Designing a nanobody against a DUF3781 protein

Our target is a DUF3781 domain-containing protein from Lactobacillaceae, or possibly one domain of it. The site lies mainly along its strands and neighbouring loops, where arginines and tyrosines sit near a leucine-bearing tail.

Here is the target: MTYPLLEKIAEKLCYTDLGYQRINKKLKLDYSRNEIESLLQKNILSATRILHKGKNYYIYNYSKNIRVTVNANNYRVITVDRLKL

And here is our starting nanobody: QVQLQESGGGLVQPGGSLRLSCAASGFTISDVTMSWVRQAPGEGREWVSSIEPGDGDTFYAKSVKGRFTIARDNVKNTLYLLMDSLKSDDTAVYYCAKMDEGPFSVTLSWGQGTQVTVSS

A model of the two together, with the target as the first chain:
Amino acid sequence: MTYPLLEKIAEKLCYTDLGYQRINKKLKLDYSRNEIESLLQKNILSATRILHKGKNYYIYNYSKNIRVTVNANNYRVITVDRLKL
Amino acid sequence: QVQLQESGGGLVQPGGSLRLSCAASGFTISDVTMSWVRQAPGEGREWVSSIEPGDGDTFYAKSVKGRFTIARDNVKNTLYLLMDSLKSDDTAVYYCAKMDEGPFSVTLSWGQGTQVTVSS
């Protein structure tokens, strides 16, 4: 049901310098910008649940145990969180 | 205090059906996202299904979609998982979880689990 929306988000996704740093910090990674972008695109395209609440999309990928938070108006990655299943 | 107690598990044959229940206390289940998560022997935990607060939008893992139904009874403050067309791969301990979905974190409160065994 949400596949077209997830494709749109993945296509339009954008980042700030602090956003890249935050993603590495939150996920305990040391990825390059290109690696971060590939990681998040894959996570969004295979996500299992999306919640639009307030200004943000909250995109849950339960198989990868990651939630990605994206501003719904400008598609900027705000943060990521590990799911503690 | 938040408490979750699962029940309704058991031994069933392939193709059979079960209804799991999760009695909740200390909070109102319609105010939060409630989920079912399962853990097969020797495996990590696998998310199964969620129901959102309010209108009750539902979500399912691909492996169970079309076979399982999540539901809640707000009068009894009880969450259900209706399982049809059960397969041996569905054998697991099933947990009820309360999801606290904040803007900065997601935290889960767990029940004790109920065993489902699908014998081939």

All structures here are computed, and every verdict on binding is a prediction drawn from the modelled interface, with nothing measured. Residues are numbered sequentially along each chain, without an antibody numbering scheme.

At the start, all three of the nanobody's binding loops, the CDRs, meet at target Arg49, and its framework touches the target too. Each mutant is made from, and compared with, the best design so far, which we call the parent.

Mutant 1. We begin in CDR3 with Asp100 to Asn, at a residue that has no steady contact with the target. Predicted binding is weaker, and the model cannot place the mutant with confidence. The contacts don't explain why losing this charge matters. We keep the parent.

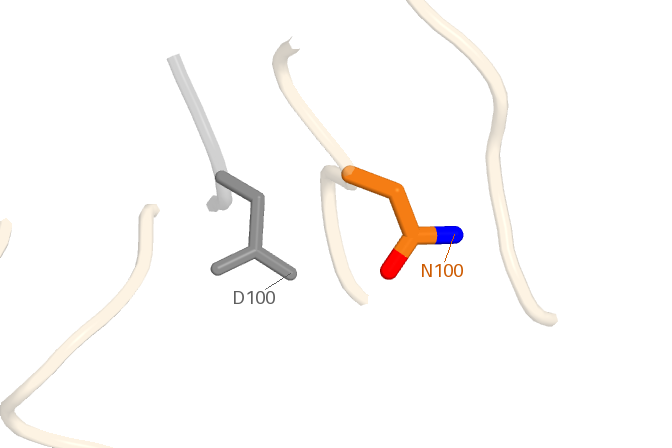
Asp100 to Asn, with the old side chain gray and the new one orange; target residues, blue in close-ups, are too distant to appear here. In every panel, a dashed line is a polar contact in that particular model; the discussion ignores those that don't recur across predictions.

Mutant 2. Next comes Thr33 to Lys in CDR1, where the threonine hydrogen-bonds to target Arg49. This mutant is expected to be a weaker binder, and it has no reliable pose. A long, positive side chain probably sits poorly beside a positive arginine.

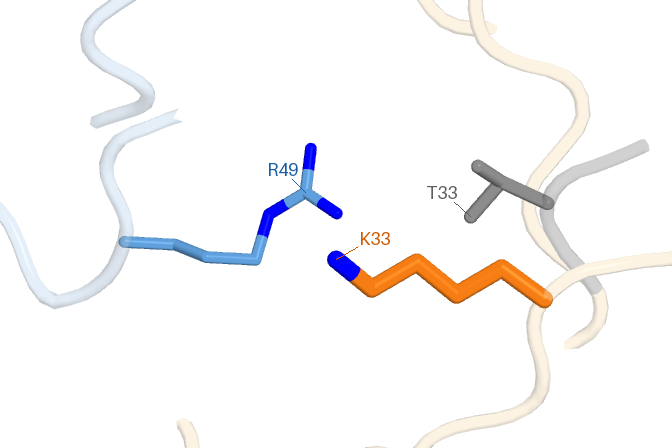
Thr33 to Lys, beside target Arg49.

Mutant 3. Pro103 to Glu changes a CDR3 residue that only grazes target Tyr58, Arg67 and Thr79. Predicted affinity is about the same, so the proline stays. The glutamate makes a backbone hydrogen bond to target Arg67 but no salt bridge, which may be why its charge brings no gain.

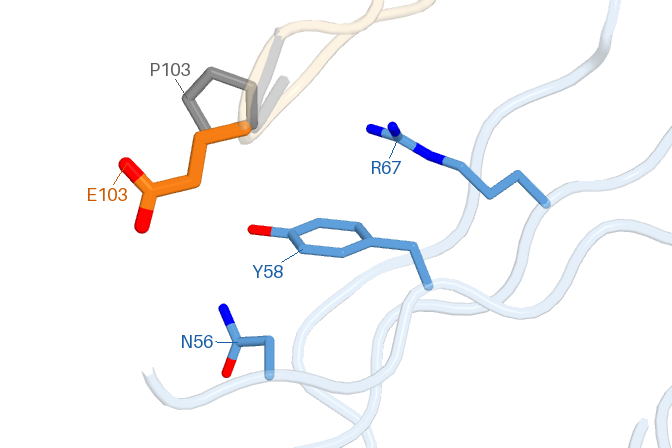
Pro103 to Glu, with target Asn56, Tyr58 and Arg67.

Mutant 4. Now we have two swaps, Thr33 to Gln in CDR1 and Val106 to Asp in CDR3. The threonine bonds to target Arg49, while the valine rests against target Arg67 and Leu83. By the model, this mutant is less likely to bind. No convincing complex emerges. Putting a charge against a leucine could be costly, but either swap may be responsible.

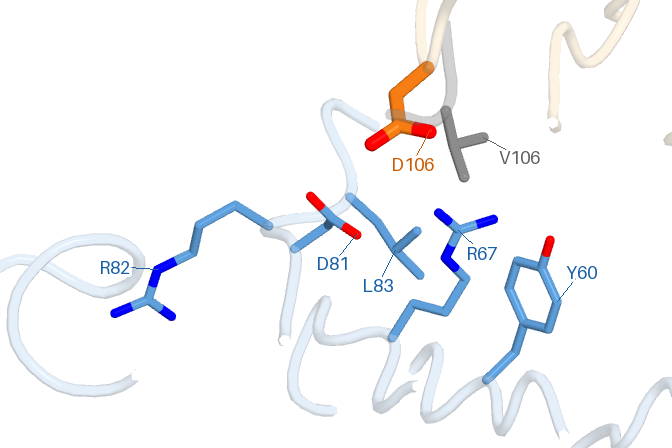
Val106 to Asp, laid onto the parent's pose near target Tyr60, Arg67, Asp81 and Leu83.

Mutant 5. Here Phe59 to His in CDR2 comes with Gly102 to Tyr in CDR3. The phenylalanine lies against target Arg49, and the glycine makes a backbone hydrogen bond to target Arg67. Predicted binding is stronger, and this becomes the parent. His59 sits against target Thr48 and hydrogen-bonds to its backbone, while Tyr102 keeps the bond glycine made. Elsewhere, binder Ser50 and Met99 now meet target Tyr62, and binder Trp47 reaches target Leu85. The fit seems closer, though this mutant alone cannot tell us which swap helps.

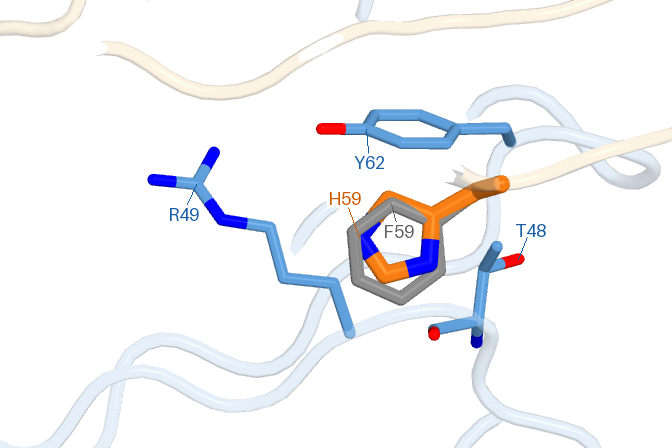
Phe59 to His, with the old binder laid onto the new pose beside target Thr48, Arg49 and Tyr62.

Mutant 6. Ser50 to Tyr enlarges the CDR2 residue that now touches target Tyr62. Predicted affinity is far lower, and the model finds no dependable pose. There is probably too little room for an aromatic ring.

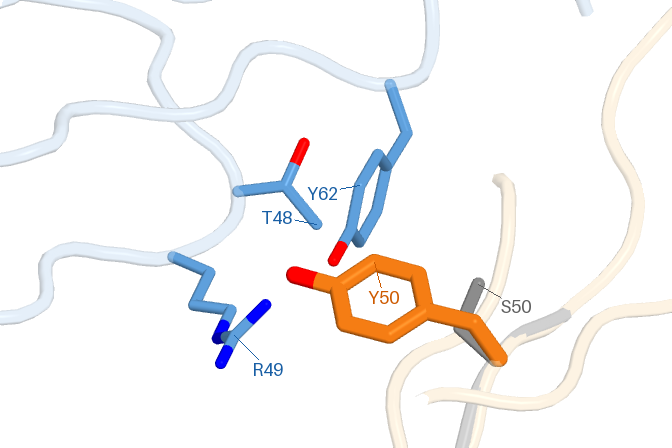
Ser50 to Tyr, laid onto the parent's pose with target Thr48, Arg49 and Tyr62.

Mutant 7. At the same contact with target Tyr62, we try Ser50 to Lys. This is expected to be a far weaker binder, again without a trustworthy pose. Lysine is flexible but long, so crowding is plausible, and its charge may be unwelcome near target Arg49.

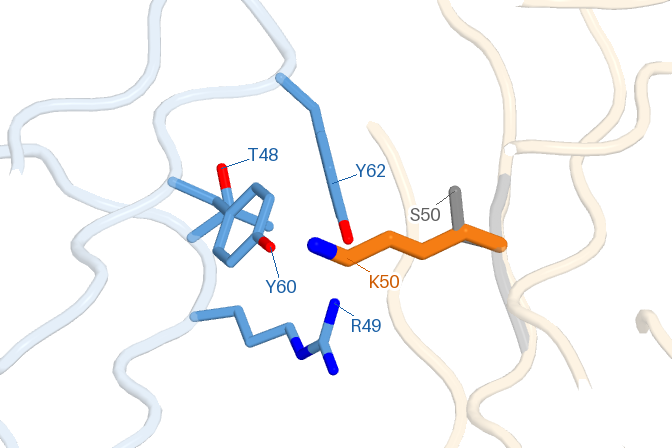
Ser50 to Lys, laid onto the parent's pose with target Thr48, Arg49, Tyr60 and Tyr62.

Mutant 8. His59 to Phe reverses an earlier swap while leaving binder Tyr102 in place. The histidine touches target Thr48 and bonds to its backbone. Predicted binding is weaker, so His59 stays. Phenylalanine lies against target Thr48 and Arg49, but its ring has no nitrogen to make that hydrogen bond. This comparison isolates a benefit from histidine, and the bond is the likely reason.

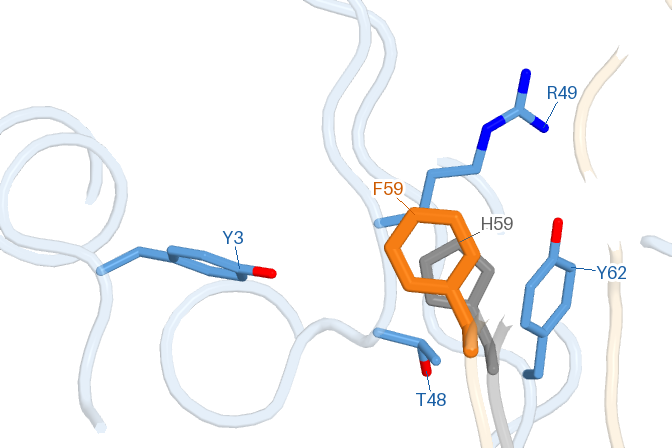
His59 to Phe, with target Tyr3, Thr48, Arg49 and Tyr62.

Mutant 9. Back in CDR3, Ser105 to Met replaces a residue that just brushes target Arg67 and Asp81. The mutant is far less likely to bind, by the model, and its placement is uncertain. Even a residue with little contact may have no space to grow.

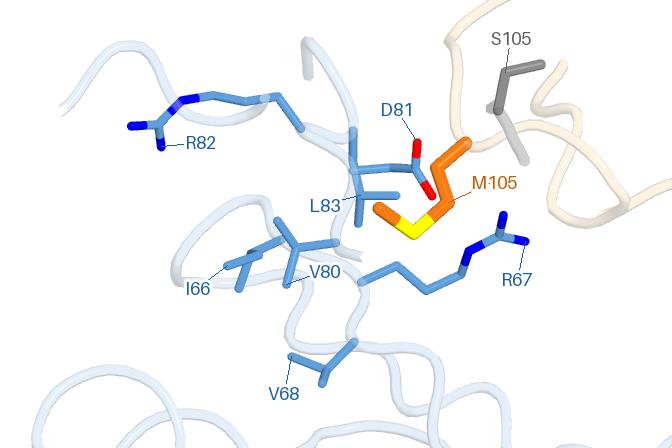
Ser105 to Met, laid onto the parent's pose among target residues including Arg67, Val80 and Asp81.

Mutant 10. Glu101 to Trp changes a CDR3 residue that forms a salt bridge with target Arg49 and both touches and hydrogen-bonds to target Tyr60. Predicted binding is far weaker. No reliable complex forms in the model, plausibly because tryptophan removes the charge pairing and adds bulk.

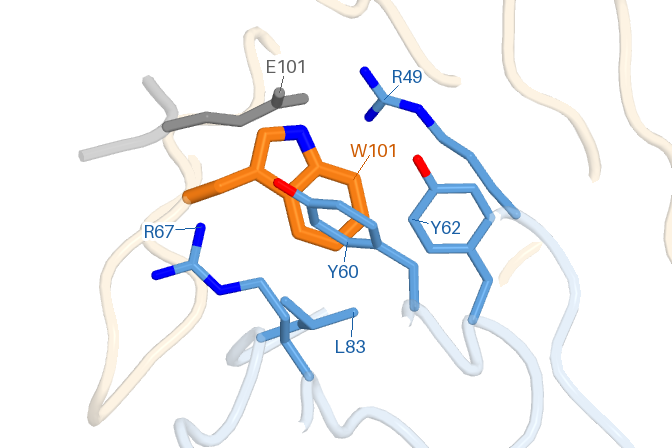
Glu101 to Trp, laid onto the parent's pose near target Arg49, Tyr60, Tyr62 and Arg67.

Mutant 11. Now Glu101 to Asp is paired with Ser105 to Gly. The glutamate engages target Arg49 and Tyr60, and the serine skims target Arg67 and Asp81. Predicted affinity is essentially unchanged, and we keep the parent. Asp101 holds on to target Tyr60 but makes its salt bridge with target Arg67, while Gly105 remains marginal. Binder Trp47 gains contact with target Ser63, and binder Glu52 bonds to target Tyr62. In exchange, binder His59 loses its hydrogen bond, and binder Phe104 leaves target Thr79. These shifts may cancel, and the shorter acid appears tolerable, at least in this pairing.

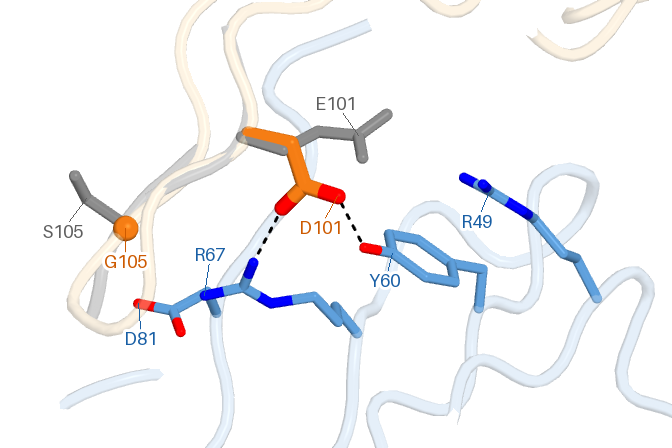
Glu101 to Asp and Ser105 to Gly, with target Arg49, Tyr60, Arg67 and Asp81.

Mutant 12. Val106 to Thr trades a methyl for a hydroxyl where CDR3 leans on target Arg67 and Leu83. Predicted affinity is far lower, with no convincing pose. Because the shape hardly changes, polarity is the likely problem. That also fits the earlier double mutant carrying aspartate here.

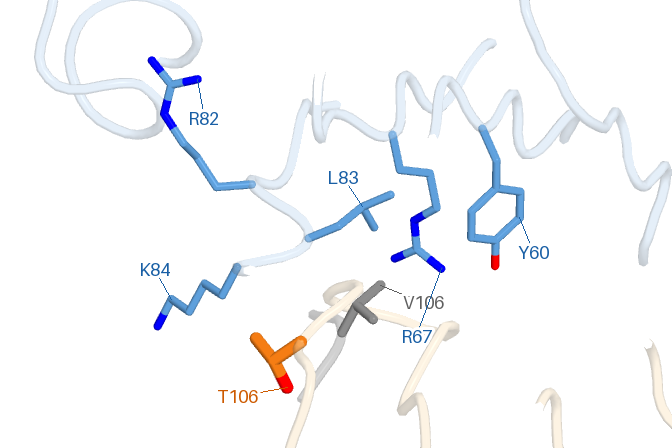
Val106 to Thr, laid onto the parent's pose near target Tyr60, Arg67 and Leu83.

Mutant 13. Thr33 to Tyr and Glu52 to Tyr alter two partners of target Arg49, a hydrogen bond from CDR1 and a salt bridge from CDR2. We get what is expected to be a far weaker binder, which the model cannot confidently place. The rings may crowd the arginine while depriving it of an acid, but we cannot separate the swaps.

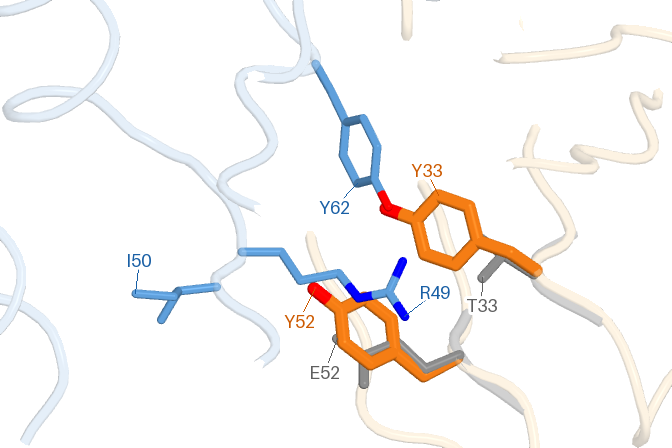
Thr33 to Tyr and Glu52 to Tyr, laid onto the parent's pose with target Arg49, Ile50 and Tyr62.

Mutant 14. Asp100 to Asn returns, now on the parent carrying His59 and Tyr102. The aspartate still has no steady target contact. This time predicted binding is stronger, and we have a new parent. Asn100 makes no steady contact either. Binder Trp47 actually loses its packing against target Leu85, as does binder Leu108 against target Lys84 and Leu85, so the contacts don't explain the gain. The same swap can evidently go either way, depending on the surrounding sequence.

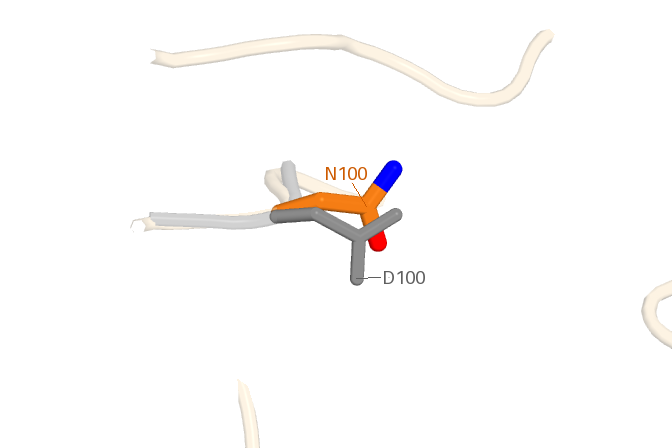
Asp100 to Asn, with no target residue near enough to draw.

Mutant 15. Ser50 to Gly removes the small CDR2 side chain resting on target Tyr62. By the model, binding is far less likely, and no pose is dependable. Glycine may leave a gap or loosen the backbone. Since tyrosine and lysine also fare badly, this position seems to need something close to serine's size.

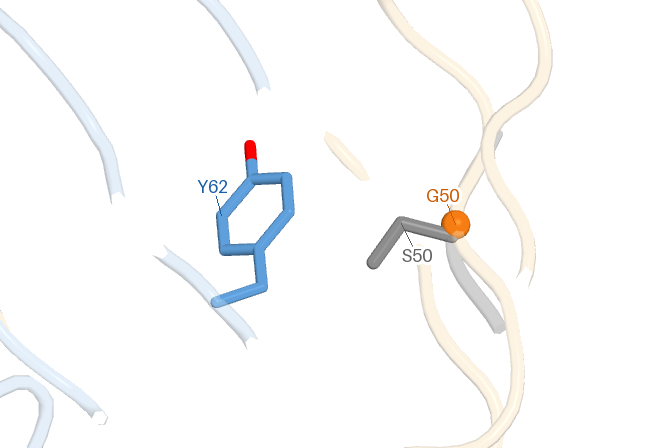
Ser50 to Gly, beside target Tyr62.

Mutant 16. Leu108 to Tyr changes a CDR3 residue that now scarcely reaches target Leu83, Lys84 and Leu85. Predicted affinity is far higher, and the swap is kept. Tyr108 lies against all three residues. Its broad ring probably spans the target's tail better, covering the leucines and the hydrocarbon part of the lysine.

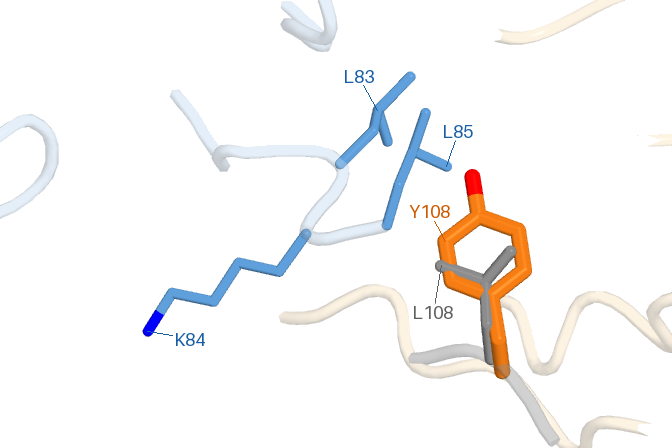
Leu108 to Tyr, with target Leu83, Lys84 and Leu85.

That mutant is our best design, with predicted binding far stronger than at the start and a confidently modelled interface. It carries Phe59 to His, Asp100 to Asn, Gly102 to Tyr and Leu108 to Tyr.

Here is its sequence: QVQLQESGGGLVQPGGSLRLSCAASGFTISDVTMSWVRQAPGEGREWVSSIEPGDGDTHYAKSVKGRFTIARDNVKNTLYLLMDSLKSDDTAVYYCAKMNEYPFSVTYSWGQGTQVTVSS

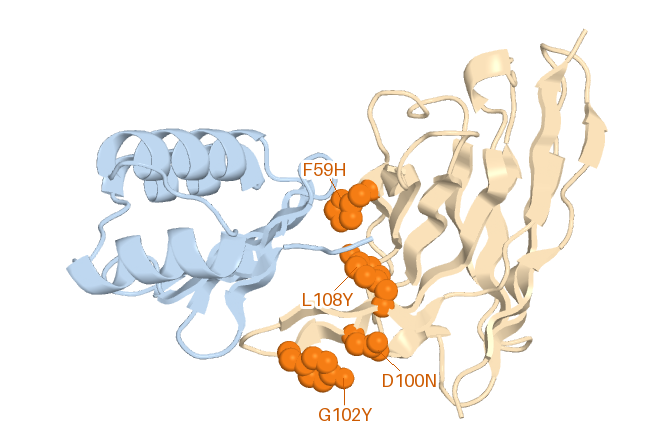
The whole final complex, with the target pale blue, the binder pale orange and side chains that differ from the start as orange spheres.

So what does this target want? Around its Arg49, the predictions favor a small hydrogen-bonding residue at binder position 33 and acids at 52 and 101, although 52 is never changed alone. They favor binder Ser50 against target Tyr62, and binder His59 bonding to the backbone of target Thr48.

Toward the target's tail, they favor a nonpolar valine at binder position 106 and a tyrosine at 108. Framework Val37, Arg45 and Trp110 meet target Leu85, and framework Trp47 covers target Thr48 and Tyr62, though none of these is varied. Binder positions 102 and 103 hold target Arg67 through backbone bonds, with no clear side-chain preference, and Asn100 is favored only once His59 and Tyr102 are present.

On the binder, the predictions argue against bulk at 33, 50, 101 and 105, glycine at 50, polarity at 106, and positive charge facing the target's Arg49.